# Fitting a nanobody to a bacterial nucleotidyltransferase domain

How can one binder cover a hydrophobic patch while satisfying the acidic side chains beside it? This site on a bacterial nucleotidyltransferase domain-containing protein poses that problem: nonpolar groups benefit from burial, but carboxylates need polar partners to replace the water they lose.

Target sequence: MTDRDRDIARQFKAVIERCGVPVVKLILYGSRARGDATDESDLDLMVVLESADPDFDEAVERVAWQVGFDSGIVVSTVVFTRDELEKSPLRCSPFVNTVQREGIAV

Starting nanobody: EVQLVESGGGQVETGGSLRLSCQASGSNFSRYKIAWFRQRPGKEREFVATIIGPKGLTTYGSSVKGRFTISRDNAKSTVYLQMNSLKPEDTAVYYCYAHRSSDYSWGQGTQVTVSS

A model of the two together, with the target as the first chain:
Amino acid sequence: MTDRDRDIARQFKAVIERCGVPVVKLILYGSRARGDATDESDLDLMVVLESADPDFDEAVERVAWQVGFDSGIVVSTVVFTRDELEKSPLRCSPFVNTVQREGIAV
Amino acid sequence: EVQLVESGGGQVETGGSLRLSCQASGSNFSRYKIAWFRQRPGKEREFVATIIGPKGLTTYGSSVKGRFTISRDNAKSTVYLQMNSLKPEDTAVYYCYAHRSSDYSWGQGTQVTVSS
């Protein structure tokens, strides 16, 4: 993960928090977390929320588009609640396990 | 609350293929995290495949990777599991699962039997 990647992710986090999105944590994953990204790689973010609401999902998507446009890269998001990651059957998926192993908290 | 109905199960020979469908009722289908799980005889329910997020991110359990493909048709509110190169150890009841926040559901299950 480059300093630029971290700055973009922190900007994204700050903006969604100002929109009232109840962010528990933001995790960068994928090629930029592993260090094998190109300049054209997506910036992959898992957004962990306290609670879910369609308005939060919309805000996350809107801000991801805007930050990506301003930064010249695609910001790709997936949204989980804390309970989904800790208590649901999805916690056992290889995707969640990979993000927990390789992801970088921002 | 979302309701899920699986279909497409049946009996097939080793090496054969089946396509399972999971049809959902309810709005905002594309926002659900959708997964297939299975319960083999005498075993606990285990993860098979998931598709999540607006981009349709897919991941698979190690025992089915390369043989099974999960896909989604948002216009039809349906998730599919294409199962190729089936083996006797794939014999199980297959369950669809959908989750969004505190709203979640399991389907009733559909039996897949792979004969040797």

All structures and binding outcomes here are computed rather than measured. Numbering runs sequentially along each chain and follows no antibody scheme. Each design mutates the template, the best nanobody so far, and only predicted improvements carry forward.

## CDR1 and CDR2

How does R31K fare against the starting template? It is predicted to fare about equally. Binder R31 forms salt bridges with target D57 and E61, whereas lysine only grazes E61. Retaining a positive charge near these acids may be enough.

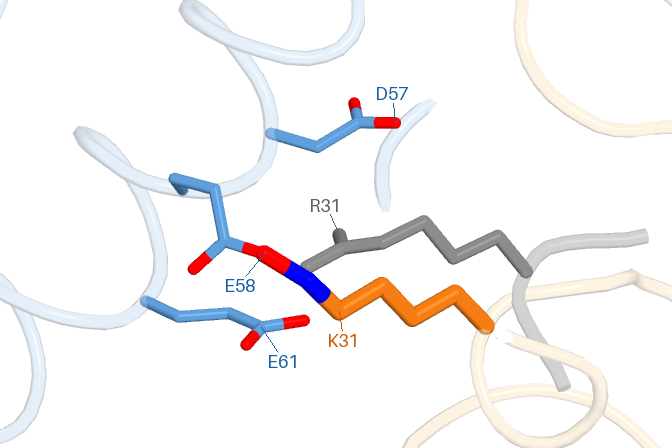
R31K beside target D57, E58 and E61, with the old side chain gray, the new one orange and target residues blue. Here and below, any dashes link polar atoms that lie close in one sampled model; the discussion ignores those that don't recur across predictions.

Is K55R one to keep or toss? Either, as predicted binding is essentially unaffected, so K55 stays. Arginine preserves this CDR2 position's salt bridge with target D42 and adds a hydrogen bond to target S76, which apparently contributes little.

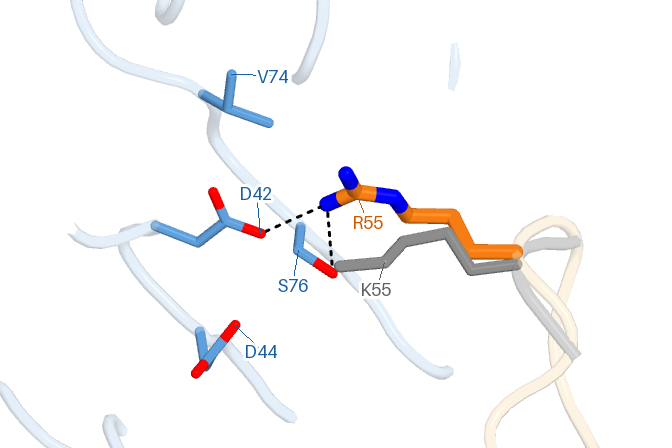
K55R with target D42, D44, V74 and S76.

What does P54H do to affinity? It has no discernible computed effect. The binder's CDR2 proline brushes target E61 and T77, while histidine rests against E61 and hydrogen-bonds to it. Binder R31 loses its bridge to E61 and meets the target's own P54, so gains and losses may cancel.

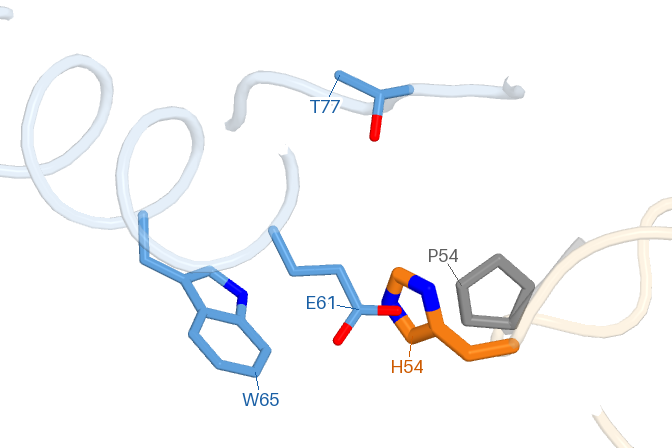
P54H with target E61, W65 and T77.

## Around target P89 and L90

How does Y97F compare with the template? It fares worse in the prediction. Binder Y97, in CDR3, lies against target P89 and L90. Phenylalanine lacks only the hydroxyl, but this design cannot be placed reliably on the target, so contacts do not explain the loss.

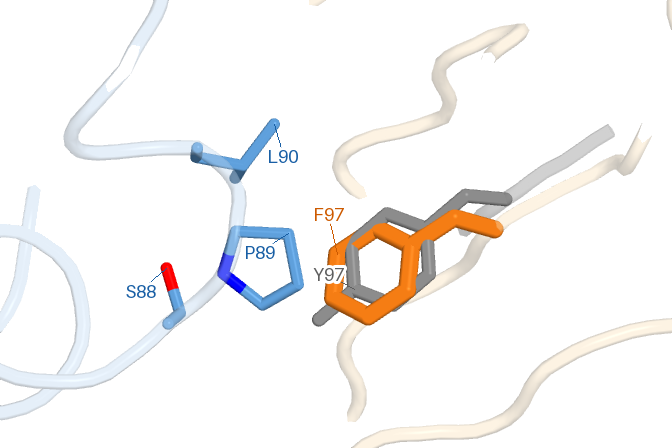
Y97F with target S88, P89 and L90.

Should K33Y stay or go? Predicted binding hardly changes, so the template retains lysine. Binder K33, in CDR1, makes a salt bridge with target E84, a hydrogen bond to the target V79 backbone, and packing contacts that include target F80 and L90. Tyrosine keeps only the F80 and L90 contacts, where its ring may compensate for the missing polar bonds. Binder R31 again trades target E61 for target P54.

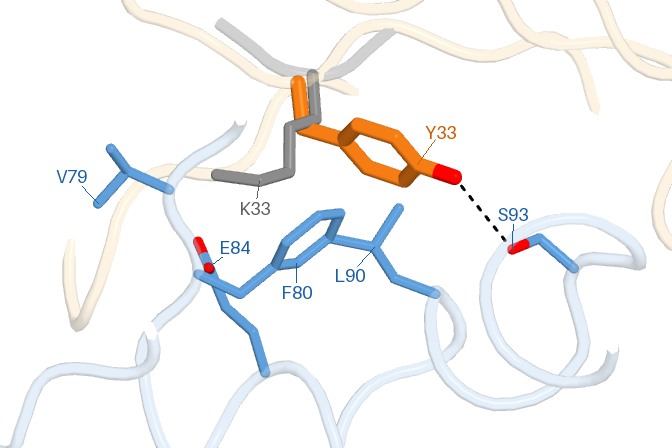
K33Y with target V79, F80, E84, L90 and S93.

How does H99R affect affinity? Predicted affinity increases, and R99 enters the template. The CDR3 histidine sits against target E84 and L90, and arginine against target S88 and L90. Binder R31, T59 and S101 gain packing with target P54, P94 and T81, respectively, although R31 loses its bridge to target E61. The benefit may come from this broader settling of the interface.

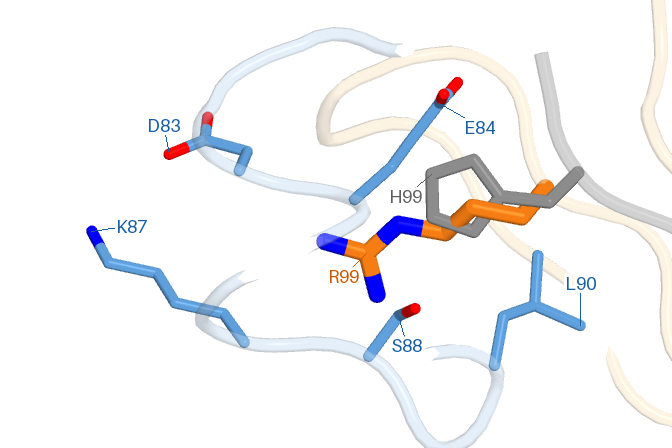
H99R with target D83, E84, K87, S88 and L90.

## Along CDR3

How does S101Q fare on this template? It is predicted to fare worse. Both residues hydrogen-bond to target E84 through their backbone, but glutamine exchanges serine's contact with target T81 for packing against target A52 and a bond to its backbone. Binder T59 also leaves target P94, suggesting that the longer side chain disturbs the fit.

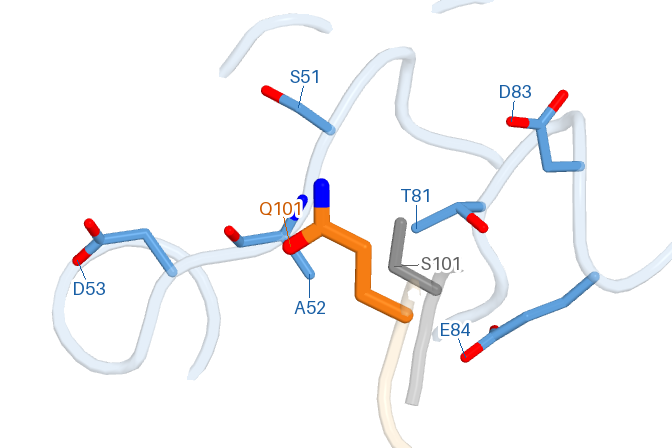
S101Q with target A52, D53, T81 and E84.

With R99 in place, is Y97F one to keep or toss? Toss it, as predicted binding becomes far worse. Tyrosine still rests on target P89 and L90, and the phenylalanine design again has no dependable bound arrangement. The hydroxyl seems to matter, though the contacts do not show why.

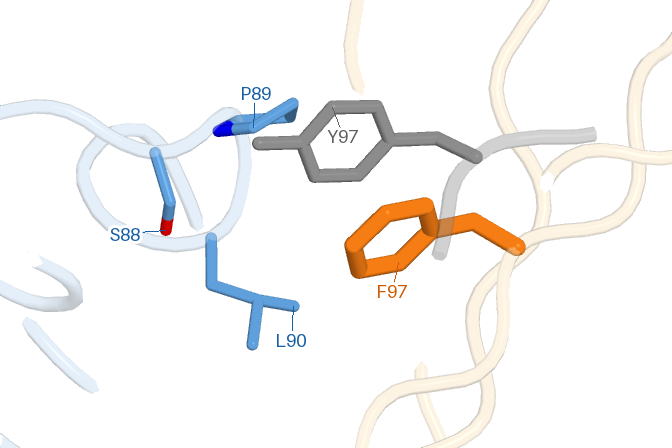
Y97F with target S88, P89 and L90.

What effect does R100Y have on affinity? Predicted affinity increases greatly, and Y100 joins the template. Arginine only skims target A52, D53, P54 and E84. Tyrosine lies against target A52 and hydrogen-bonds to target D57 and the D53 backbone, while binder R31 gains a salt bridge with target E58. A rigid ring with a polar tip appears to suit this acidic edge better than a flexible positive charge.

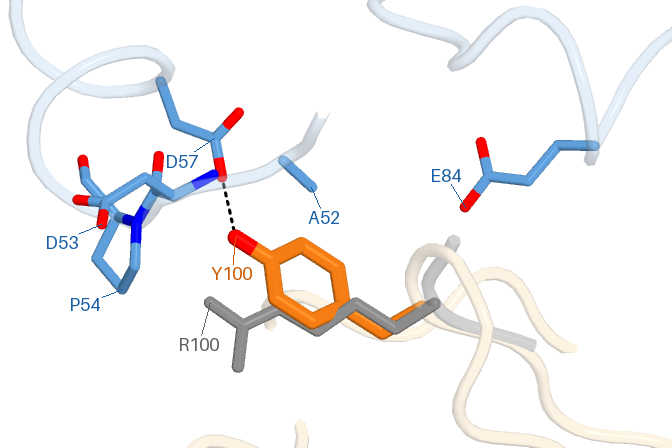
R100Y with target A52, D53, P54, D57 and E84.

## The CDR2 and CDR3 contacts

How does K55Q measure up? It fares about equally in the model, and K55 remains. In this template lysine only brushes target S76, and glutamine finds no lasting partner, so there seems to be little to lose.

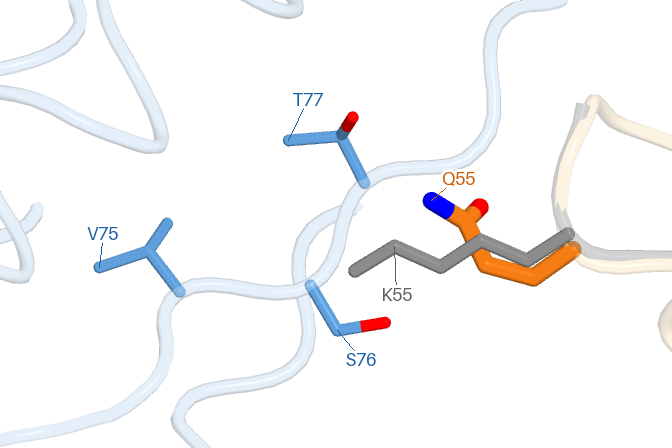
K55Q with target V75, S76 and T77.

Keep or toss R99G? Either would do for predicted binding, and R99 stays. Arginine presses against target E84 and S88, while glycine scarcely reaches E84. The arginine side chain thus looks dispensable with Y100 present, and its earlier benefit may have come partly from removing histidine.

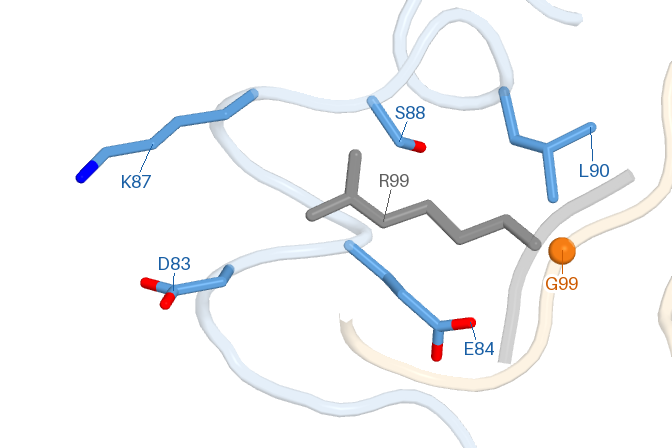
R99G with target E84, S88 and L90.

What does Y100R/S101Y do to affinity? Predicted affinity decreases. R100 replaces tyrosine's packing and hydrogen bonds with a salt bridge to target D57. Y101 keeps the backbone bond to target E84, spreads over target A52, D57, V79 and T81, and hydrogen-bonds to D57. Binder K55 regains its bridge to target D42, but binder R31 and P54 lose contacts with target E58 and E61, respectively. Losing Y100 is a plausible cause, given the R100Y result, though this design does not separate the mutations.

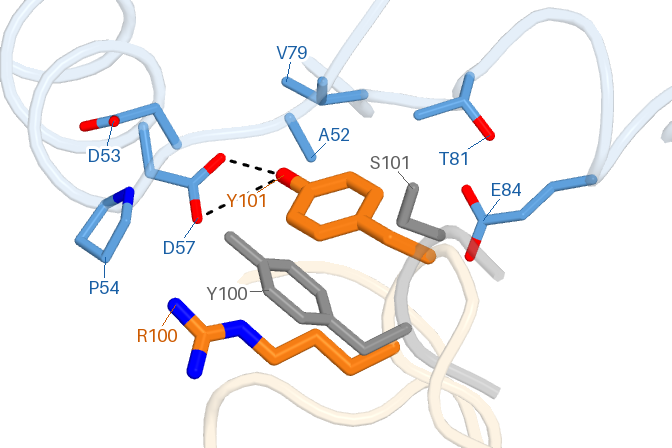
Y100R/S101Y with target A52, D53, D57, V79, T81 and E84.

How does R99Q fare against the template? It is predicted to fare about equally and is not carried forward. Glutamine keeps arginine's contact with target E84, hydrogen-bonds to target S88 and reaches target L90. As with glycine, the result suggests that positive charge is optional here.

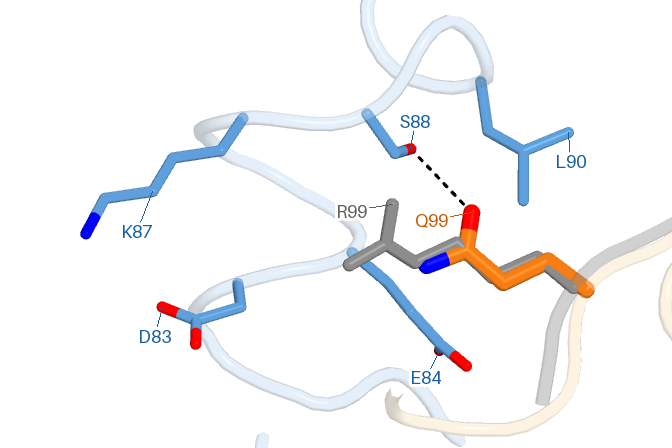
R99Q with target E84, S88 and L90.

Is I52Y worth keeping? No, predicted binding worsens. Binder I52, in CDR2, nestles against the hydrophobic target residues V78, F80 and F95. Tyrosine gives up V78 and adds a hydrogen bond to target S93, while binder R31 loses its bridge to target E58. The compact, branched side chain probably fits this patch better.

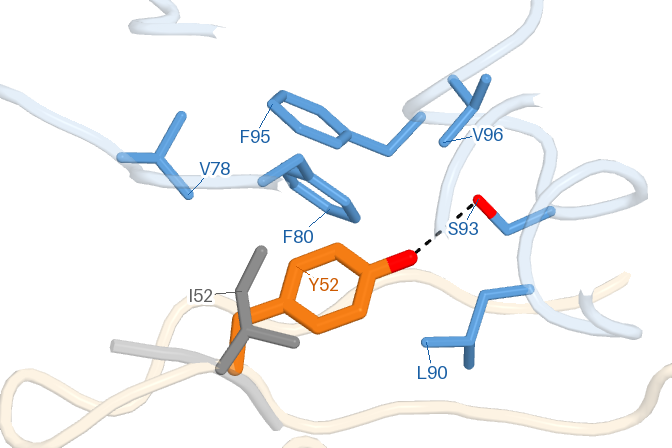
I52Y with target V78, F80, S93 and F95.

How does Y100H change affinity? Predicted affinity falls sharply. Histidine still meets target A52 but lacks tyrosine's hydrogen bonds to target D57 and the D53 backbone, and the bridge from binder R31 to target E58 disappears. A ring alone seems insufficient without the reach of tyrosine's hydroxyl.

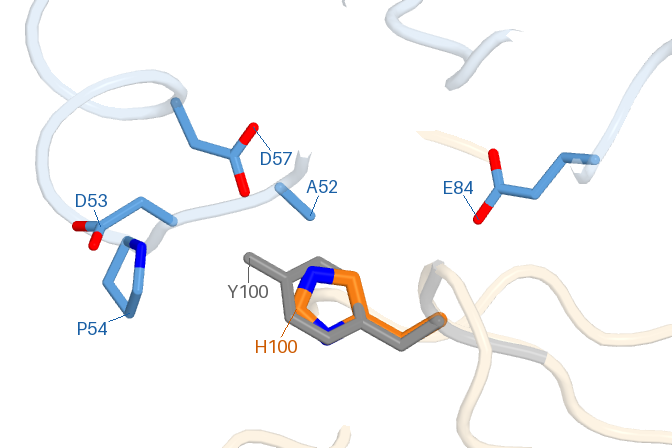
Y100H with target A52, D53, P54 and D57.

How does K55R/S101G fare? It is predicted to fare better and becomes the template. R55 lightly touches target V75 as well as S76, which lysine already brushes. G101 preserves serine's backbone bond to target E84, and binder Y100 gains packing against target D53. Glycine may let CDR3 settle closer, but neither mutation is tested alone on this template, so neither can take the credit.

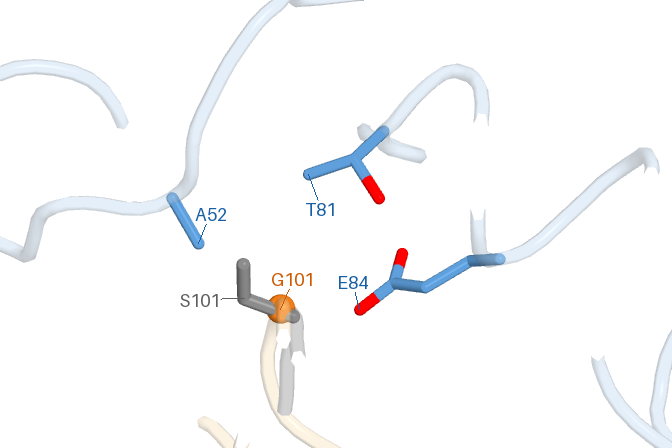
S101G with target A52, T81 and E84.

## The whole interface

The best design overall carries K55R/H99R/R100Y/S101G and is predicted to bind far better than the starting nanobody, with a confidently modelled interface.

Final sequence: EVQLVESGGGQVETGGSLRLSCQASGSNFSRYKIAWFRQRPGKEREFVATIIGPRGLTTYGSSVKGRFTISRDNAKSTVYLQMNSLKPEDTAVYYCYARYGSDYSWGQGTQVTVSS

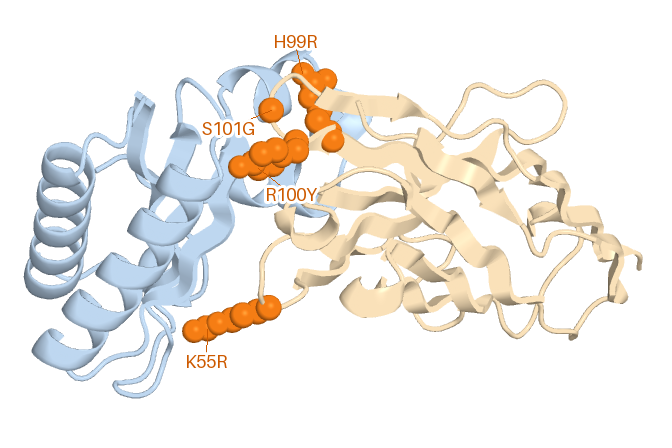
The final complex, with the target pale blue, the binder pale orange and side chains that differ from the start as orange spheres.

What does this target want from a binder? At the acidic edge, the predictions favor tyrosine at binder position 100, bonding to target D53 and D57, with a positive residue nearby at binder position 31. On the hydrophobic patch, they favor binder I52 against target V78, F80 and F95, and binder Y97 against target P89 and L90. Binder F37, F47, L57, T59 and W106 also cover this patch, though no mutation tests them.

Binder position 33 accepts lysine or tyrosine against target F80 and L90, and positions 55 and 99 tolerate several side chains. Position 101 bonds to target E84 through its backbone and appears best kept small. The predictions discourage phenylalanine at 97, histidine or arginine at 100, and extra bulk at 52 or 101, even when that bulk brings a new hydrogen bond.